Q: The target is large ribosomal subunit protein bL17, with this sequence: MRHRNGLRKLNRTSSHRLAMFRNLTNSLLEHEIIKTTLPKAKELRRVVEPVITLGKNPTLASKRLAFDRLRNRENVVKIFSELGPRYQNRNGGYLRILKCGFRKGDNAPMAIVELLDRSEANNDIVNIAE

The starting binder is a nanobody, with this sequence: QVQLQESGGGLVQAGGSLRLSCAASGYSVSDAAHGWYRQAPGKEREFVAAIDRNGRTRYADSVKGRFTISRDNAKNTVYLQMNSLKPEDTAVYYCAAIFYEGDELQWYWGQGTQVTVSS

Co-folded model of the target and the binder:
Amino acid sequence: MRHRNGLRKLNRTSSHRLAMFRNLTNSLLEHEIIKTTLPKAKELRRVVEPVITLGKNPTLASKRLAFDRLRNRENVVKIFSELGPRYQNRNGGYLRILKCGFRKGDNAPMAIVELLDRSEANNDIVNIAE
Amino acid sequence: QVQLQESGGGLVQAGGSLRLSCAASGYSVSDAAHGWYRQAPGKEREFVAAIDRNGRTRYADSVKGRFTISRDNAKNTVYLQMNSLKPEDTAVYYCAAIFYEGDELQWYWGQGTQVTVSS
Repeated sequence: MRHRNGLRKLNRTSSHRLAMFRNLTNSLLEHEIIKTTLPKAKELRRVVEPVITLGKNPTLASKRLAFDRLRNRENVVKIFSELGPRYQNRNGGYLRILKCGFRKGDNAPMAIVELLDRSEANNDIVNIAE
Repeated sequence: QVQLQESGGGLVQAGGSLRLSCAASGYSVSDAAHGWYRQAPGKEREFVAAIDRNGRTRYADSVKGRFTISRDNAKNTVYLQMNSLKPEDTAVYYCAAIFYEGDELQWYWGQGTQVTVSS
């Protein structure tokens, strides 16, 4: 039985939790910079970096696994055509998380999550409050 | 059936320019993402530039401001304009197309074109 601190409000292990992080992953891959709660940002790193790593070695298996994880054809194309090559010489560490205050109402700690060496065309921050 | 043919490579002095072409057949370039990649002797193939289906472009840091990827849907051709060339740009340049055929993501490569930059 796993027990976690305050971040354990994300202790769902169901397909619902997987679907939520799939949506966050797709938003991050598309926009390369997003805003979300700090607990989600920390977990998002663990979800997204293995997906980006698939793009470094395009095989039939990695292509199929990437689609299974993302269910988004445009983002699968992006990870193999751009992101994998972009990070070819990095061993993990493709994301940066910056704390950015608290959300009004519930005072949730917020963070900006961005891909390193991100495209100039994706400078606008997408606020994903989930 | 899908074919990519690169052309426009050659020998050029440092500071010069070349325009590479990637003529595509067997698919519409508007339906695919495209990239240019290069491989110098004894090195791994590396990313140079990409253009997605929506026309958004990306560049390796080493070529930003000097190289421009573009696409002409009417000619079914992808281009790489290379300006301010340096000896470090010497490589075989490959065009690639990445798109779904049915449910499978396909990756197609051209045969490459040699670019040699002398000082």

Every structure and binding effect discussed here is computed rather than measured.

With residues numbered sequentially along each chain, what does Ile98→Thr do in the binder's CDR3?

A: It is predicted to be strongly deleterious. Ile98 rests against the target's helical Val77 and Ser81, whereas the threonine variant has no reliable pose. A smaller, more polar side chain probably covers that surface less well. The start remains the current lead.

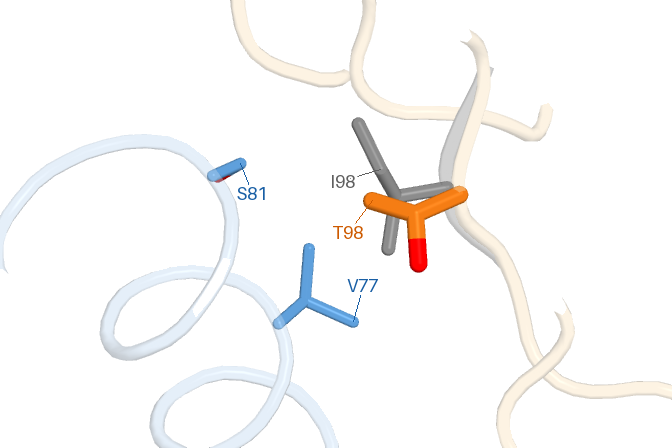
Ile98→Thr beside target Val77 and Ser81, with the old side chain gray, the new one orange and target residues blue. Only one of the repeated predictions is pictured each time, with dashes for its possible hydrogen bonds; the text goes by what most predictions agree on, which may be fewer bonds.

Q: What about Tyr100→Phe, in the same loop?

A: It comes out far behind in the prediction. Tyr100 lies against the target's Arg73 and Val77, and with phenylalanine the binder cannot be placed with confidence. Only a hydroxyl is removed, which suggests that a polar group on this ring matters, although the contacts show no hydrogen bond for it.

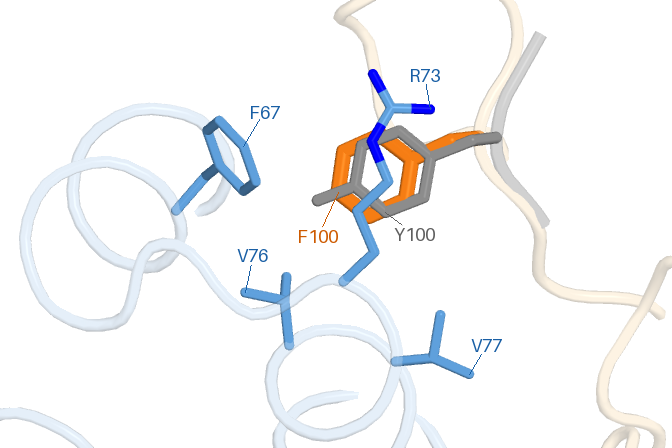
Tyr100→Phe with target Phe67, Arg73, Val76 and Val77.

Q: How does Ile98→Lys fare?

A: By the model, it is far less likely to bind. Isoleucine's packing against target Val77 and Ser81 gives way to an uncertain pose. Burying a charge against valine is plausibly costly.

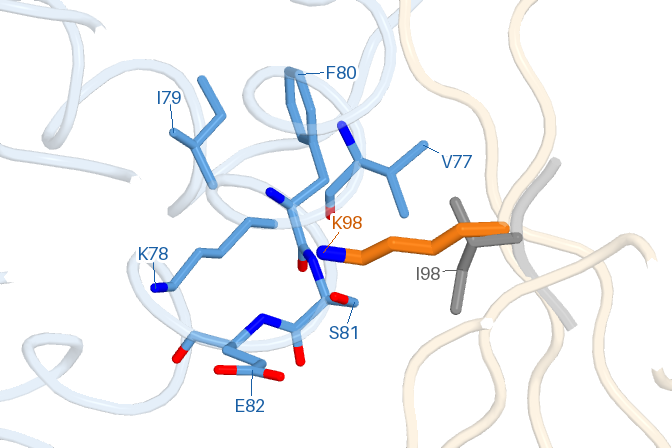
Ile98→Lys overlaid on the earlier pose, near target Val77, Lys78, Phe80 and Ser81.

Q: And Trp107→Asn, toward the end of CDR3?

A: That swap is predicted to be neutral, and the current lead stays. Tryptophan covers the target's Pro58, Phe80 and Ser81, while asparagine hydrogen-bonds to its Lys63 instead. Binder Arg58 also loses contact with target Ser119. The new bond may roughly offset the lost packing.

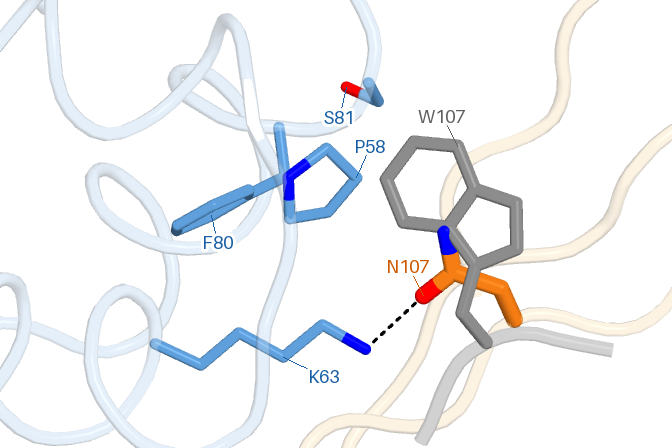
Trp107→Asn with target Pro58, Lys63, Phe80 and Ser81.

Q: What happens with Gly102→Glu, in the middle of CDR3?

A: It is predicted to be highly deleterious. The backbone of Gly102 hydrogen-bonds to target Arg73, and the glutamate variant finds no dependable pose. An acid might seem to suit a nearby arginine, but the loop may need glycine's flexibility or small size.

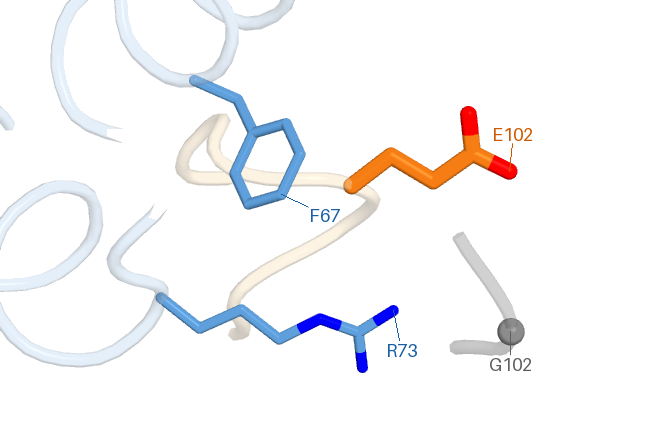
Gly102→Glu overlaid on the earlier pose, beside target Phe67 and Arg73.

Q: What does Arg58→Tyr do in CDR2?

A: It comes out ahead in the prediction and becomes the current lead. Arginine forms salt bridges with the target's Glu32 and Glu82, but also sits near its positive Lys78 and Arg86. Tyrosine packs against Glu82 and Arg86 without a charge, so relief from repulsion may outweigh the lost bridges. Elsewhere, binder Tyr100 gains target Val76, while binder Tyr37 and Trp107 lose their contacts with target Ser81.

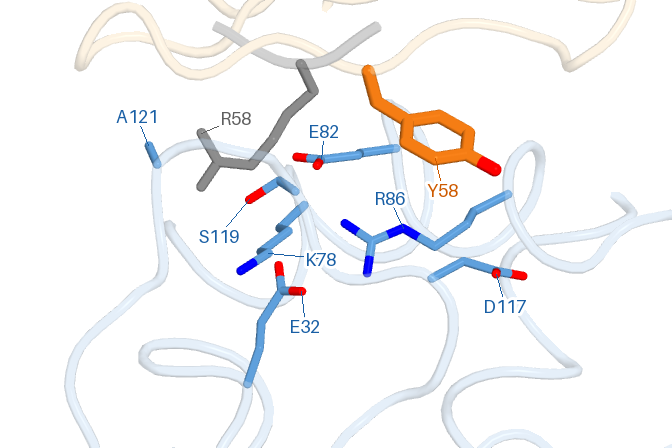
Arg58→Tyr among target Glu32, Lys78, Glu82 and Arg86.

Q: How about Arg56→Thr + Thr57→Arg + Tyr100→Pro, across CDR2 and CDR3?

A: This variant is much less likely to bind, by the model. Arg56 hydrogen-bonds to the target's Glu30 backbone and Asn122, Thr57 only grazes the surface, and Tyr100 covers target Arg73, Val76 and Val77. No trustworthy pose remains afterward. Threonine may lack arginine's reach, and proline may distort CDR3, but their effects cannot be separated.

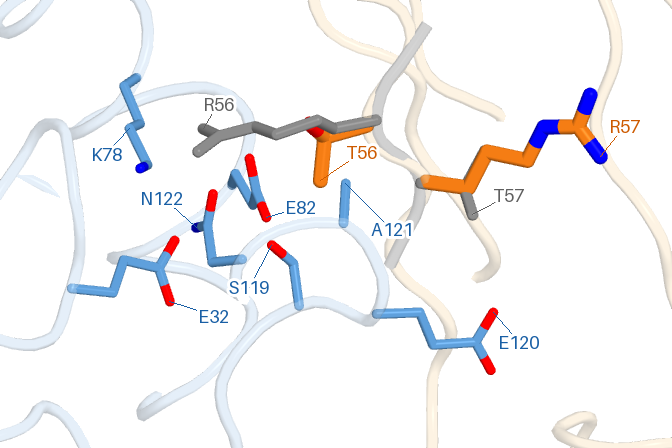
Arg56→Thr + Thr57→Arg overlaid on the earlier pose, near target Glu82, Ser119, Ala121 and Asn122.

Q: What comes of Ala33→Ser + Ile98→Val + Tyr100→Phe?

A: The set falls far behind in the prediction. Ala33, in CDR1, brushes target Val77 and Ser81, Ile98 leans on Ser81, and Tyr100 covers the Arg73 patch. The variant's placement is uncertain. Phe100 is already unfavorable alone, so this step says little about the other swaps.

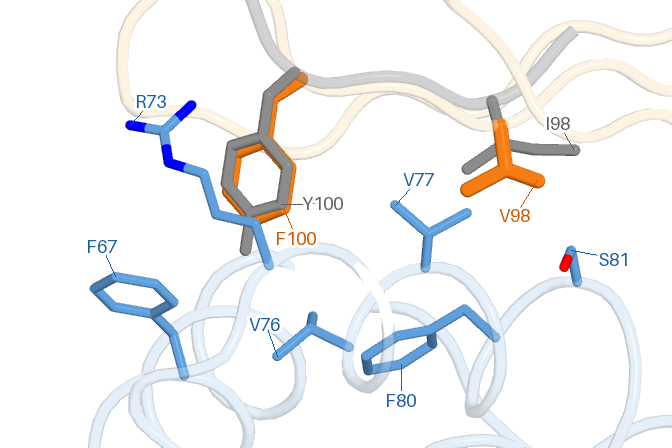
Ile98→Val + Tyr100→Phe with target Arg73, Val76, Val77 and Ser81.

Q: And Tyr100→Leu by itself?

A: It is predicted to be deleterious. Tyrosine spans target Arg73, Val76 and Val77, but leucine reaches only Val77. The binder shifts, bringing its Ala33, Phe47 and Ala50 against target Ser81, Gln88 and Pro85 respectively, while its Ile98 leaves Ser81. Hydrophobicity alone apparently cannot replace the broad ring.

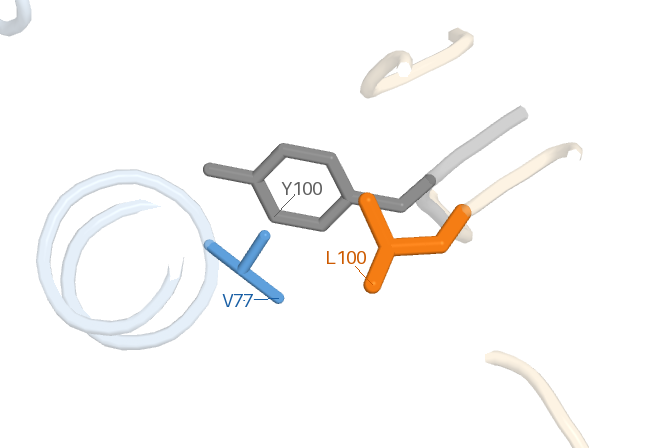
Tyr100→Leu beside target Val77, with the old binder overlaid on the new pose.

Q: Where does Tyr58→His + Phe99→Arg + Trp107→Ile land?

A: It lands far behind the current lead in the prediction. Tyr58 rests on target Glu82 and Arg86, Trp107 covers target Pro58 and Phe80, and Phe99 has no consistent partner on the target. The variant has no reliable pose, so the contacts cannot show which swap is responsible. Phe99 could matter indirectly, by supporting the shape of CDR3.

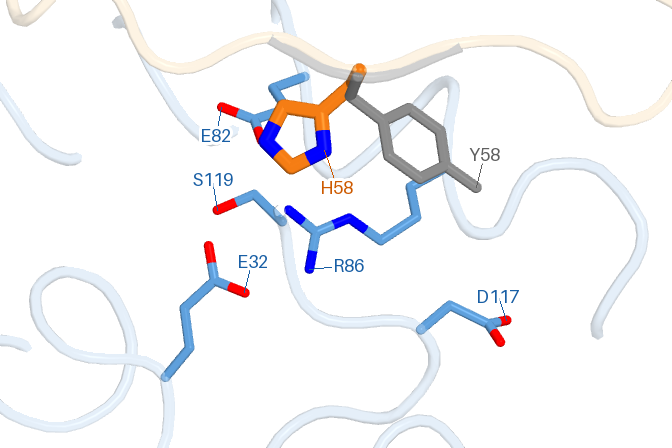
Tyr58→His overlaid on the earlier pose, near target Glu82, Arg86, Asp117 and Ser119.

Q: What does Thr57→Ser + Tyr100→Val + Leu105→Val give?

A: By the model, this variant is less likely to bind. Ser57 makes no lasting contact, and Val100 keeps only target Arg73. In a shifted pose, Val105 retains leucine's backbone hydrogen bond to target Lys63, but its packing moves from Lys63 and Phe80 to Arg73, Val76 and Val77. Binder Gly102 loses its bond to Arg73, and binder Glu104 its salt bridge with target Arg64. The smaller side chains may let CDR3 slide away from these polar anchors.

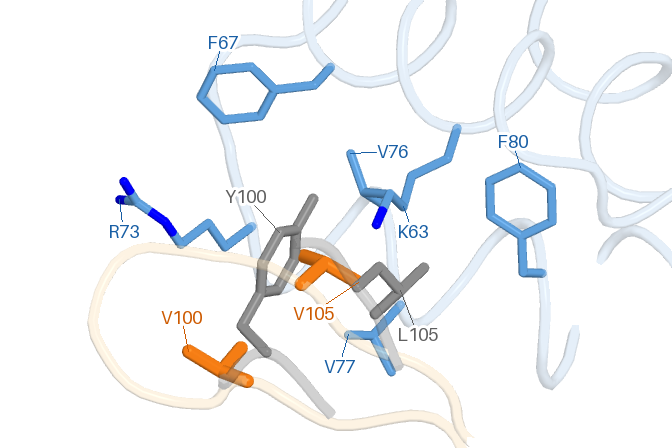
Tyr100→Val + Leu105→Val with target Lys63, Arg73, Val76, Val77 and Phe80.

Q: How does Arg53→Lys + Arg56→Lys + Tyr100→Phe compare?

A: The combination is predicted to be strongly deleterious. In the current lead, Arg53 forms a salt bridge with target Glu74, Arg56 bonds to target Glu30 and Asn122, and Tyr100 covers the Arg73 patch. The lysines preserve charge, yet the variant cannot be placed reliably. Phe100 could account for that, leaving their own effect unknown.

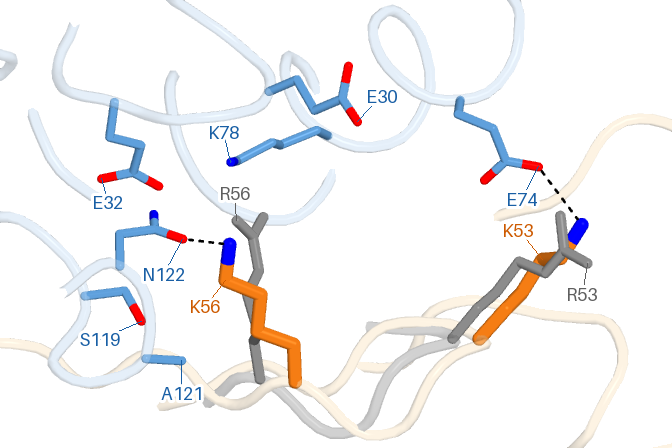
Arg53→Lys + Arg56→Lys with target Glu30, Glu74, Lys78 and Asn122.

Q: What about Asp52→Glu + Tyr58→Leu + Tyr100→Trp?

A: Together they are predicted to be beneficial, and all three enter the current lead. In CDR2, the longer Glu52 hydrogen-bonds to target Ser81 and touches Glu82, though the two acids remain close. Leu58 keeps tyrosine's packing against target Glu82 and Arg86. Trp100 retains target Arg73 and Val76, trades Val77 for Phe67, and hydrogen-bonds to the Arg73 backbone. A broad ring with a hydrogen-bond donor plausibly suits that patch, but no swap is isolated here.

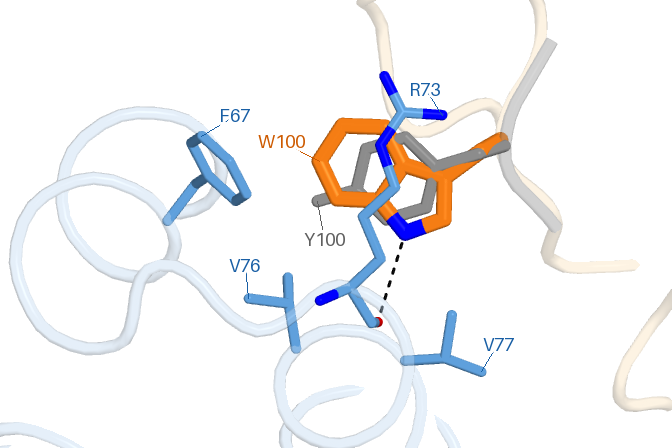
Tyr100→Trp with target Phe67, Arg73, Val76 and Val77.

Q: What does Leu58→His do?

A: It comes out far behind in the prediction. Histidine keeps leucine's contacts with target Glu82 and Arg86 and even adds a hydrogen bond to Arg86, so its own contacts do not explain the drop. The cost may lie nearby, where binder Glu52 loses its bond to target Ser81 and binder Arg56 loses a salt bridge with Glu82.

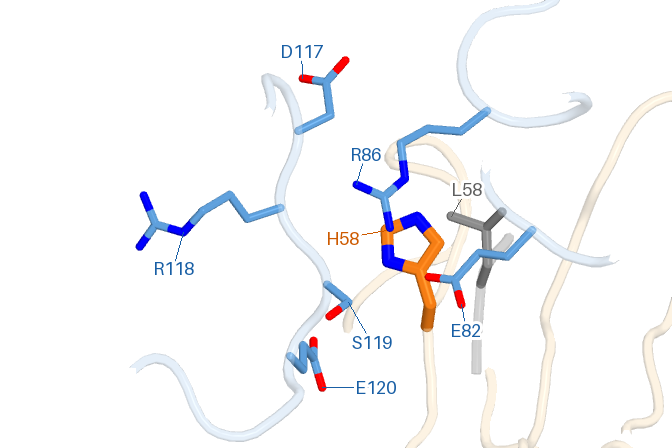
Leu58→His with target Glu82, Arg86, Asp117 and Ser119.

Q: And Leu58→His + Ile98→Val + Trp107→Ile?

A: This variant is more likely to bind, by the model, and becomes the current lead. His58 again bonds to target Arg86, but now also reaches a target loop, touching Arg118 and Ser119 and bonding to the backbones of Asp117 and Ser119. Val98 meets target Val77 as well as Ser81, and Ile107 adds target Lys63 to Pro58 and Phe80. In the binder's framework, Tyr37 regains its bond to the Ser81 backbone.

The Glu52 and Arg56 interactions lost in the previous step are lost here too, so those losses are not decisive alone. The two smaller CDR3 side chains may let the binder settle in a way that suits histidine, though neither can be credited separately.

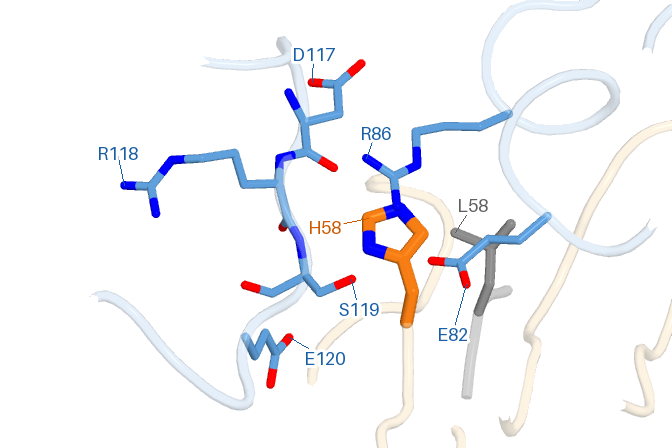
Leu58→His with target Arg86, Asp117, Arg118 and Ser119.

Q: What happens with Trp100→Thr + Glu104→Tyr + Leu105→Met, all in CDR3?

A: It is predicted to be highly deleterious. The pose changes, and Thr100 merely brushes target Val77, giving up tryptophan's packing and hydrogen bond. Tyr104 loses the salt bridge with target Arg64 and only skims Arg73. Met105 keeps most of leucine's contacts, so the other two swaps are the likelier causes.

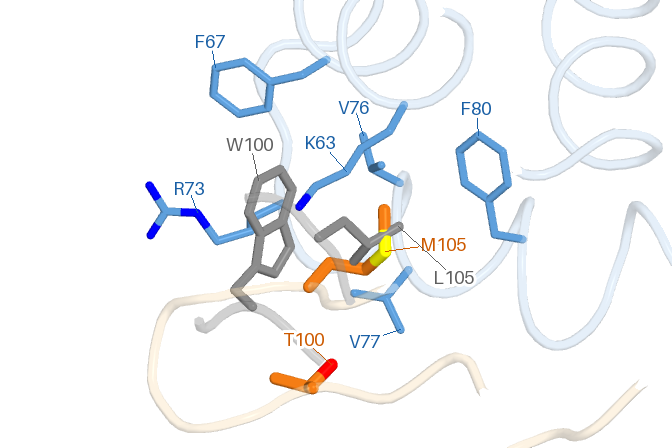
Trp100→Thr + Leu105→Met with target Lys63, Phe67, Arg73, Val77 and Phe80.

Q: How does His34→Asp + Glu52→Ser + Trp100→Phe fare?

A: The model makes it much less likely to bind. Position 34, in CDR1, has no lasting target contact either way. Ser52 gives up the salt bridge that Glu52 now makes with target Lys78. Phe100 touches only target Arg73 and lacks a ring donor to bond to its backbone, while binder His58 loses target Ser119. Losses in both CDR2 and CDR3 probably contribute.

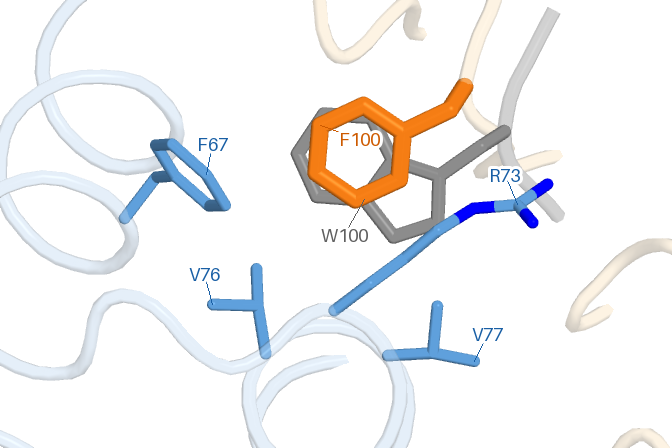
Trp100→Phe with target Phe67, Arg73, Val76 and Val77.

Q: What about His58→Trp?

A: It comes out ahead in the prediction and becomes the current lead. Tryptophan keeps the packing against target Arg86 and Ser119 and the bond to the Asp117 backbone, but drops histidine's other contacts. Binder Tyr37 also loses its bond to target Ser81, and binder Ile107 leaves target Phe80. The larger ring may fill the site better, although the contacts alone do not explain the gain.

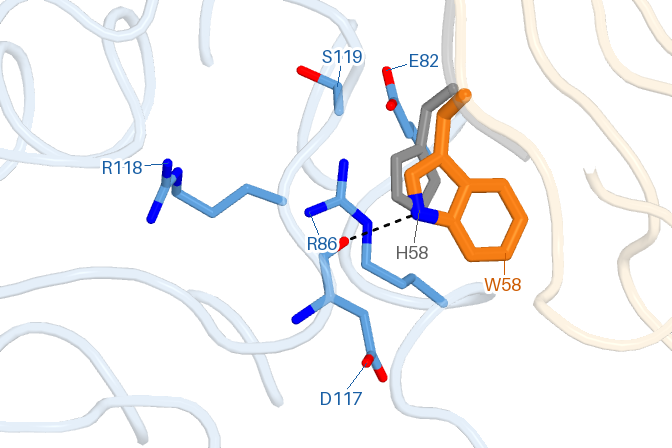
His58→Trp with target Glu82, Arg86, Asp117 and Ser119.

Q: Which design is best overall?

A: It is the one carrying Asp52→Glu + Arg58→Trp + Ile98→Val + Tyr100→Trp + Trp107→Ile. It comes out far ahead of the start in the prediction, with a confidently modelled interface. Its sequence is: QVQLQESGGGLVQAGGSLRLSCAASGYSVSDAAHGWYRQAPGKEREFVAAIERNGRTWYADSVKGRFTISRDNAKNTVYLQMNSLKPEDTAVYYCAAVFWEGDELQIYWGQGTQVTVSS

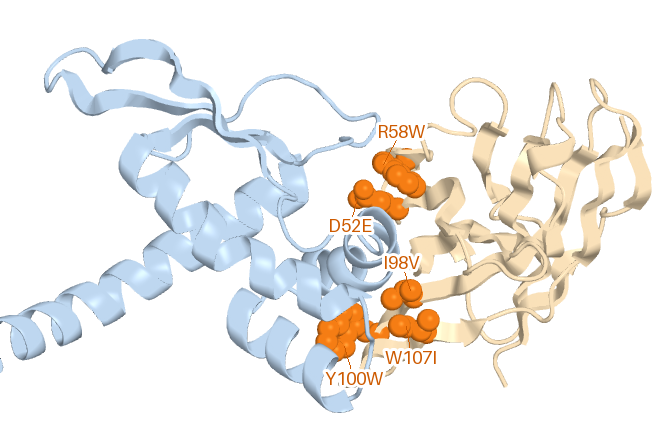
The whole final complex, with the target pale blue, the binder pale orange and side chains that differ from the start as orange spheres.

Q: What does this target want from a binder?

A: The predictions favor a CDR3 that covers the helical surface around target Phe67, Arg73, Val76, Val77 and Phe80. Binder position 100 does best with a large ring bearing a hydrogen-bond donor, tryptophan or tyrosine. Position 98 suits a branched nonpolar side chain, isoleucine or valine, and Leu105 extends the packing, while position 107 is more tolerant. Around this core, the best design keeps Gly102 and Asp103 against target Arg73, and Glu104 paired with target Arg64.

In CDR2, the predictions favor an uncharged side chain at 58 that lies against target Arg86, with tryptophan preferred in the final setting and histidine dependent on swaps elsewhere. Binder Glu52, Arg53 and Arg56 meet target Lys78, Glu74 and the Glu30 backbone respectively, though none is varied alone. Framework Tyr37 and Phe47 rest on target Pro85.

The predictions disfavor threonine or lysine at 98, phenylalanine or nonaromatic side chains at 100, and glutamate in place of Gly102.